# Fitting a nanobody to an XRE-family helix-turn-helix protein

How can a binder grip a surface where long, positively charged arginines sit beside a tryptophan ring and the small residues of a helix? Charged groups are costly to take out of water, while nonpolar surfaces favor being covered. This site poses both problems, and it belongs to a transcriptional regulator with an XRE-family HTH domain from Hyphomicrobiales.

Target sequence: MKSLKDWREGKGWNTQRLAEELGLDERSGAGTVWRWETGRSRPDADVVAKIAEITGGAVTAHDMHLTRLAFLQVKSPSAGVAA

Starting nanobody: EVQLQASGGGLVQAGGSLRLSCAASGRTFSIYLTAWFRQAPGKEREFVTAIRWSNGSTSYTDSVKGRFTISRDNAKNTVYLEMNSLKPEDTAVYYCATVDADVEEFNGGEGWLDYWGQGTQVTVSS

Numbering is sequential along each chain and follows no antibody scheme. All structures and outcomes here are computed, and none has been tested in the laboratory.

The starting nanobody meets the target through its CDR3 loop. Binder A101, V103 and W112 lie against target W34, while binder D100 and D114 pair with target arginines. Each trial is compared with the baseline, the best design so far.

## 1. What does A101Y do?

Result: A101Y gives a predicted loss. Binder A101 rests against target W34, and with tyrosine there the nanobody cannot be placed reliably. A large, rigid ring may fit poorly beside the tryptophan. The starting design remains the baseline.

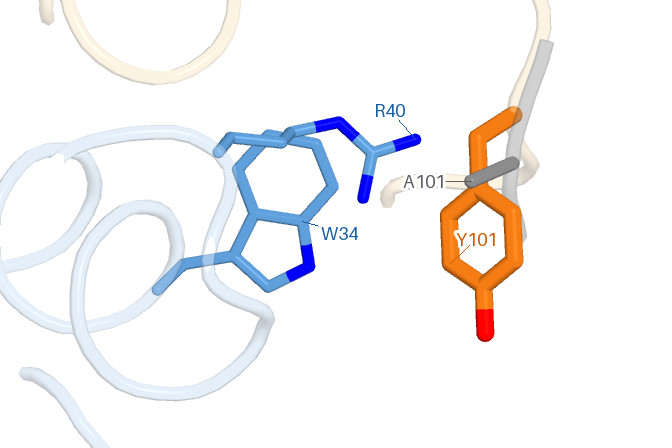
A101Y near target W34 and R40, with the old side chain gray, the new one orange and target residues blue. These views use one predicted model apiece and draw its polar contacts as dashes; only those that persist from model to model count as bonds in the text.

## 2. How does W112Y fare?

Result: The modelled interface deteriorates with W112Y, and the edit is dropped. Binder W112 covers target A30, G31 and W34, whereas the variant has no dependable binding position. Alanine and glycine leave a shallow surface on the helix, which tryptophan's double ring probably covers better than tyrosine's single one.

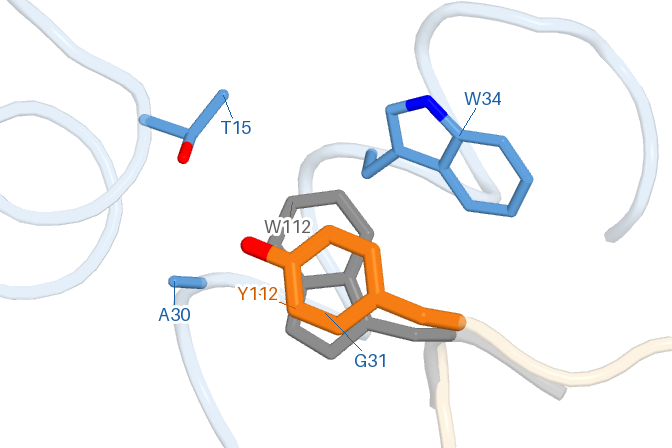
W112Y with target T15, A30, G31 and W34.

## 3. What happens with G111L/D114Q?

Result: G111L/D114Q brings a large predicted loss and is not kept. In the baseline, the backbone of binder G111 hydrogen-bonds to target R35, and binder D114 forms salt bridges with target R35 and R40. The variant's placement is uncertain. Losing the negative charge is a plausible cause, but this trial cannot separate the two edits.

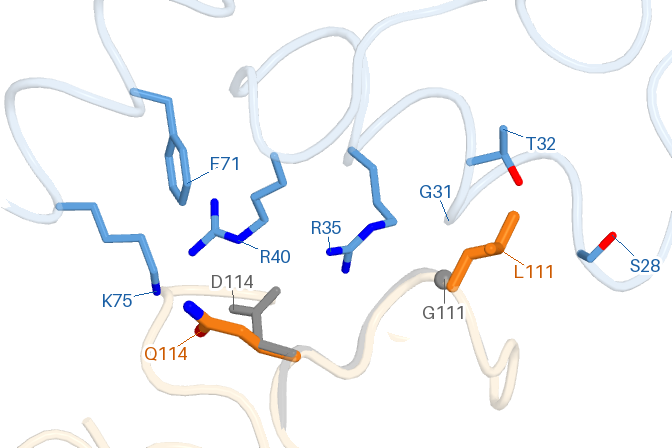
G111L/D114Q laid onto the earlier design's pose, with target residues including S28, G31, R35 and R40.

## 4. What is the effect of A101L?

Result: The A101L variant is a poorer predicted binder, so alanine stays. No trustworthy arrangement replaces its contact with target W34. Together with the tyrosine result, this suggests that extra hydrophobic bulk alone does not suit the position.

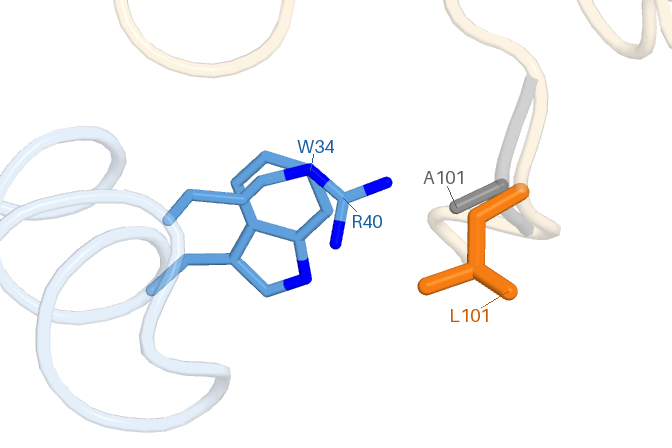
A101L beside target W34 and R40.

## 5. What follows from D114G?

Result: With D114G, the nanobody is expected to be a much weaker binder, and the baseline stands. Glycine removes the side chain that pairs with target R35 and R40 and lies against the latter, leaving the complex poorly defined. The aspartate appears to be an anchor, although added loop flexibility could also contribute.

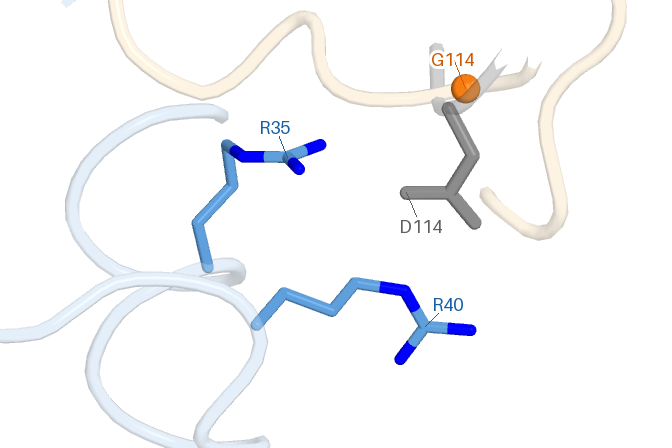
D114G laid onto the earlier design's pose, with target R35 and R40.

## 6. How does V103R affect the design?

Result: V103R produces a predicted loss and is set aside. Binder V103 makes a nonpolar contact with target W34, but the variant finds no convincing fit. Arginine can stack on tryptophan, yet its length and charge may be unwelcome on this arginine-rich surface.

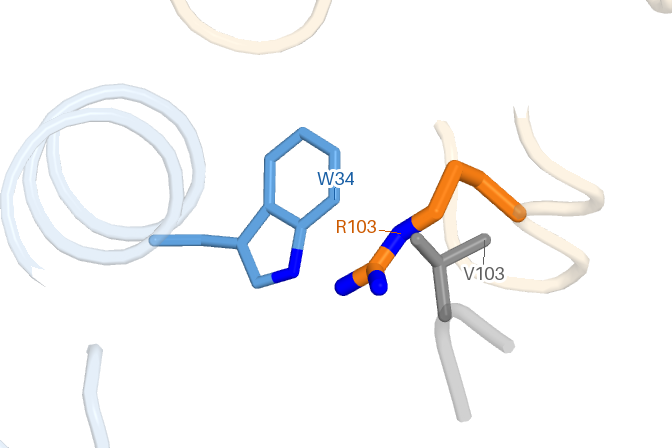
V103R next to target W34.

## 7. What does G109V do?

Result: G109V leaves predicted binding about the same, and glycine is retained. Binder G109 only grazes target R27, while valine settles against target R27 and S28. Elsewhere, the backbone of binder L113 loses its hydrogen bond to target R35, so the changes may offset each other.

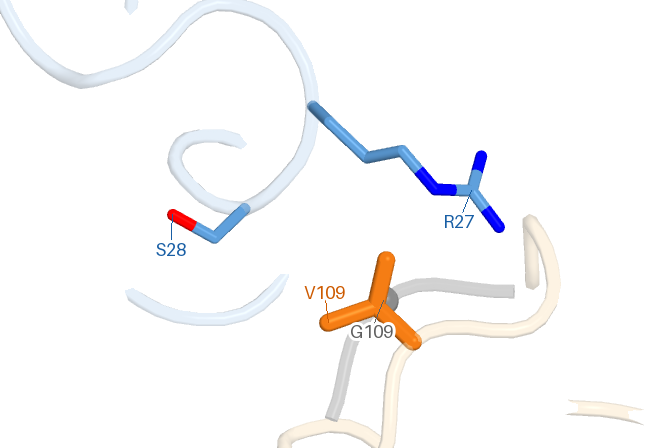
G109V with target R27 and S28.

## 8. How does W53R fare?

Result: The W53R variant is a better predicted binder and becomes the baseline. Binder position 53 lies in CDR2, where neither tryptophan nor arginine touches the target consistently. The contacts do not explain this gain.

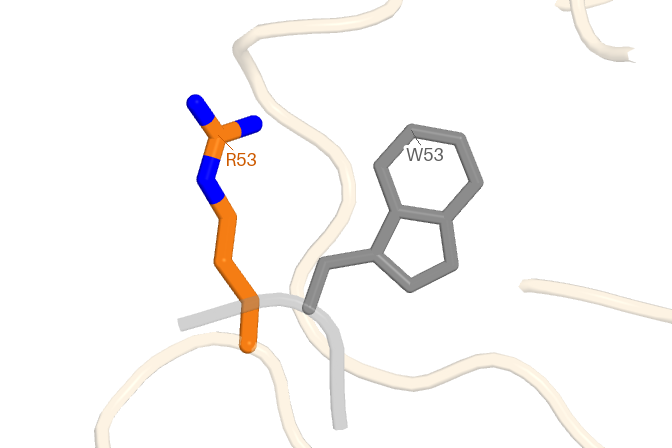
W53R, with no target residue close enough to be drawn.

## 9. What comes of E105D?

Result: E105D makes the modelled interface deteriorate, so the baseline is unchanged. Binder E105 lies against target T15 and hydrogen-bonds to both its backbone and its side chain. Aspartate keeps the charge but is one carbon shorter. Reach may matter in this version of the loop, though the variant's placement is too uncertain to tell.

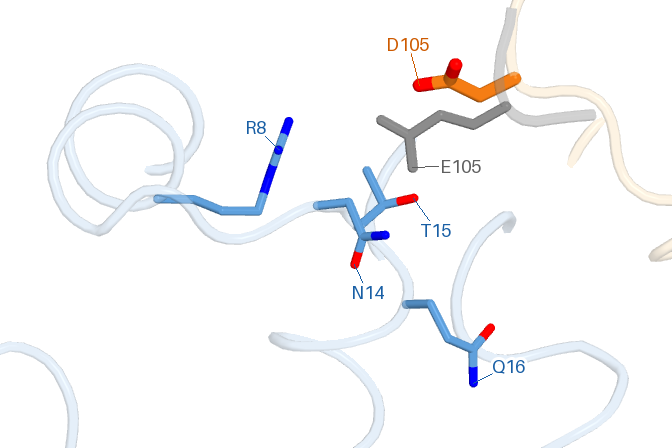
E105D with target R8, N14, T15 and Q16.

## 10. What happens with A101E?

Result: A101E yields a predicted gain and joins W53R in the baseline. Glutamate keeps alanine's contact with target W34 and adds a salt bridge to target R40, while binder D100 gains one to target K75. Glutamate seems to serve both neighbors as tyrosine and leucine cannot, offering a short carbon chain to the ring and a negative charge to the arginine.

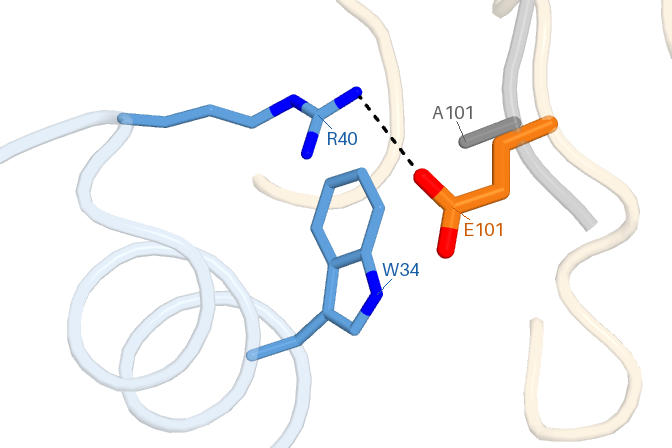
A101E beside target W34 and R40.

## 11. What is the effect of L113W?

Result: The modelled interface deteriorates sharply with L113W, which is discarded. Binder L113 hydrogen-bonds to target R35 through its backbone, and the variant cannot be positioned with confidence. Tryptophan has the same backbone atoms, so its bulk may instead disturb the loop's shape.

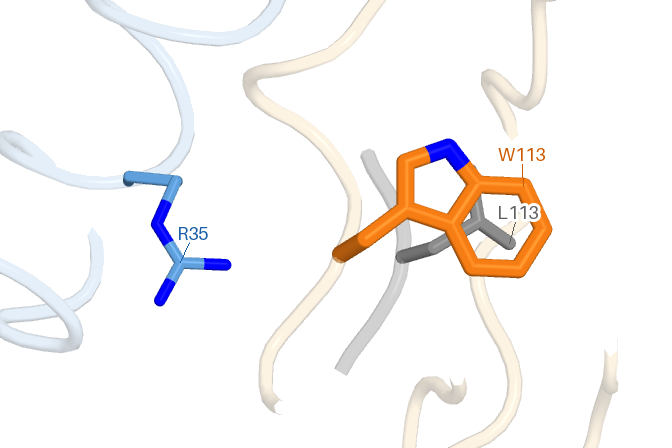
L113W near target R35.

## 12. How does E105D fare alongside binder E101?

Result: E105D again gives a predicted loss and is left out. Aspartate keeps the hydrogen bonds to target T15 but loses glutamate's packing against it. Binder W112 now touches that threonine, while binder L113 loses its backbone bond to target R35. The shorter side chain may hold on at the cost of shifting the loop.

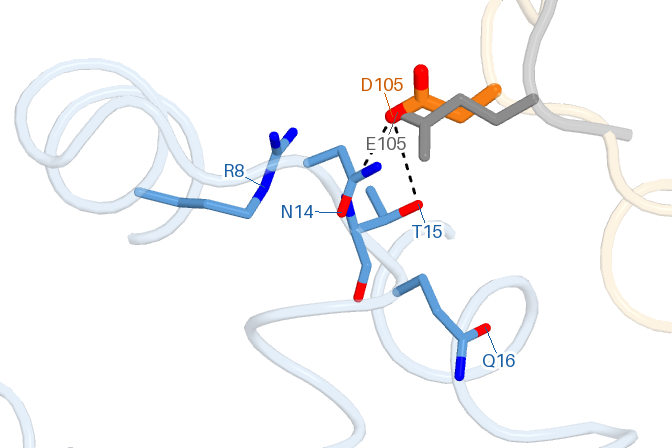
E105D near target R8, N14, T15 and Q16.

## 13. What does Y115S do?

Result: The Y115S variant is expected to be a weaker binder, so tyrosine stays. Binder Y115 hydrogen-bonds to target K75, whereas serine makes no lasting contact. The salt bridge from binder D100 to that lysine also disappears. Serine has a hydroxyl too, but probably cannot carry it far enough.

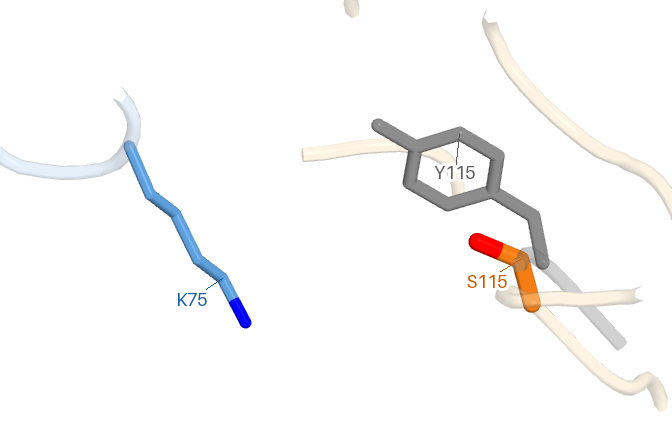
Y115S with target K75.

## 14. What follows from D102N/E105D?

Result: D102N/E105D makes a poorer predicted binder and is not adopted. Binder position 102 has no stable target contact before or after. The contact changes of trial 12 recur, and binder D100 also loses its salt bridges to target R40 and K75. That difference hints at an indirect effect of D102N on the loop.

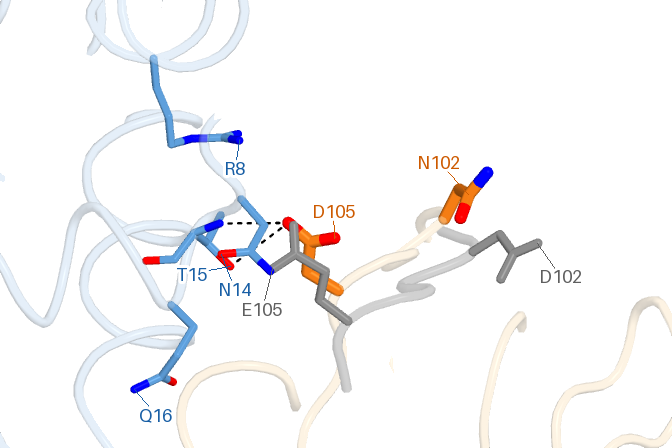
D102N/E105D with target R8, N14, T15 and Q16.

## 15. How does E101D affect the design?

Result: E101D causes a large predicted loss, and glutamate is retained. Binder E101 lies against target W34 while pairing with target R40, but the aspartate variant has no reliable placement. Charge alone is apparently insufficient, and the extra carbon may be needed to engage both partners.

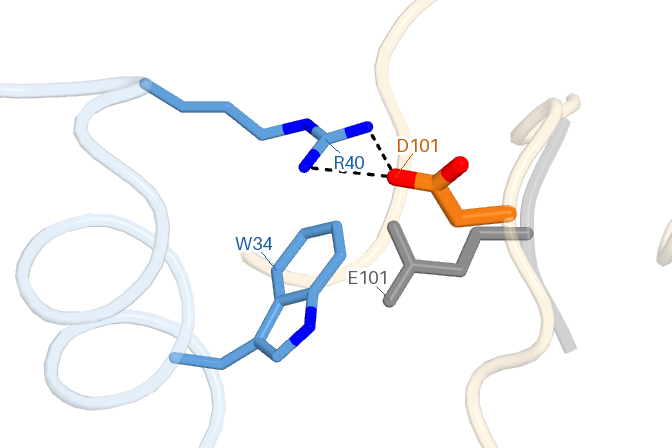
E101D beside target W34 and R40.

## 16. What comes of D100E/D114I?

Result: The D100E/D114I variant is a far poorer predicted binder, and the baseline stands. Binder D100 pairs with target R40 and K75, and binder D114 with target R35 and R40. The variant's contacts cannot be read with confidence. Removing the charge at 114 fits the earlier losses there, but lengthening residue 100 may contribute as well.

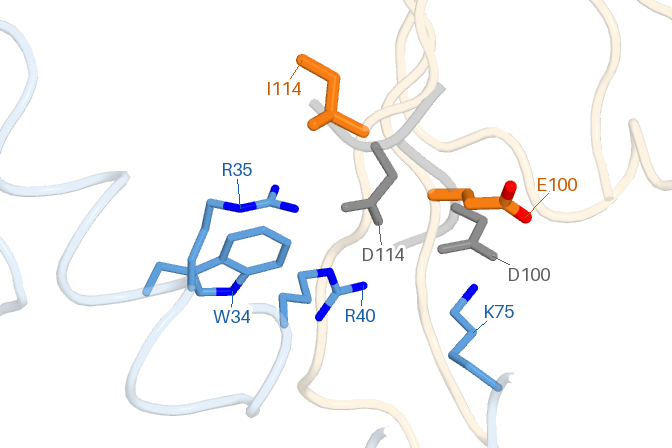
D100E/D114I laid onto the earlier design's pose, with target W34, R35, R40 and K75.

## 17. What does G111L do on its own?

Result: The modelled interface improves with G111L, which enters the baseline. Leucine keeps glycine's backbone bond to target R35 and adds packing against target S28, G31, T32 and R35, probably covering surface that glycine leaves bare. Binder E105 gains a salt bridge to target R8, while binder L113 loses its bond to target R35. This points to D114Q as the likely problem in trial 3, although the baseline differs.

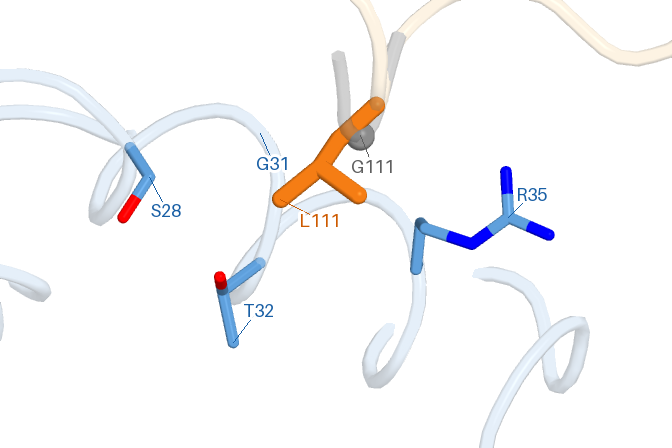
G111L with target S28, G31, T32 and R35.

## 18. What happens with E105D/G109H?

Result: With E105D/G109H, the nanobody is expected to be a stronger binder, and both edits are kept. Histidine rests against target R27 and S28, where glycine has no consistent contact. Binder D105 retains the hydrogen bonds and packing with target T15, but gives up glutamate's contacts with target R8 and N14. Binder E44 also loses a salt bridge to target R27, and binder L111 no longer touches target T32. The histidine may outweigh these losses, but neither edit is tested alone on this baseline.

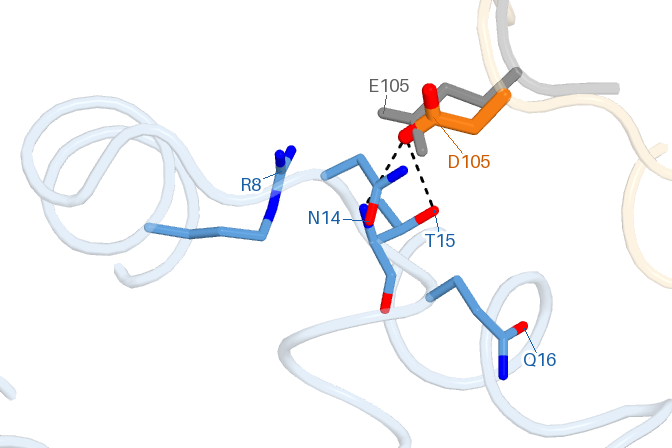
E105D alongside target R8, N14, T15 and Q16.

## Which design comes out best?

The design from trial 18 carries W53R/A101E/E105D/G109H/G111L. It is a far better predicted binder than the start, and its interface is modelled with confidence.

Final sequence: EVQLQASGGGLVQAGGSLRLSCAASGRTFSIYLTAWFRQAPGKEREFVTAIRRSNGSTSYTDSVKGRFTISRDNAKNTVYLEMNSLKPEDTAVYYCATVDEDVEDFNGHELWLDYWGQGTQVTVSS

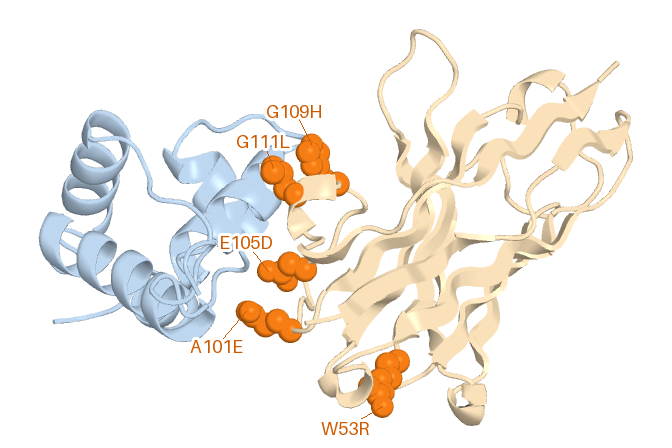
The whole final complex, with the target pale blue, the binder pale orange and side chains that differ from the start as orange spheres.

## What does this target want from a binder?

The predictions favor acidic side chains around target R40, supplied by binder D100, E101 and D114. Every variant that replaces D114 suffers a large predicted loss. Position 101 appears to need glutamate's length as well as its charge, and in the final design it also hydrogen-bonds to target W34.

They also favor nonpolar cover for the helix: binder V99, V103 and W112 against target W34, and binder L111 over target S28, G31 and R35. An acid at binder 105 holds target T15, with glutamate preferred except where aspartate arrives together with binder H109. Tyrosine is favored over serine at binder 115, and arginine over tryptophan at binder 53, the latter for unexplained reasons.

The changes to avoid in the binder, by these predictions, are removing the acid at 114, placing tyrosine, leucine or aspartate at 101, putting arginine at 103, shrinking W112 to tyrosine and enlarging L113 to tryptophan.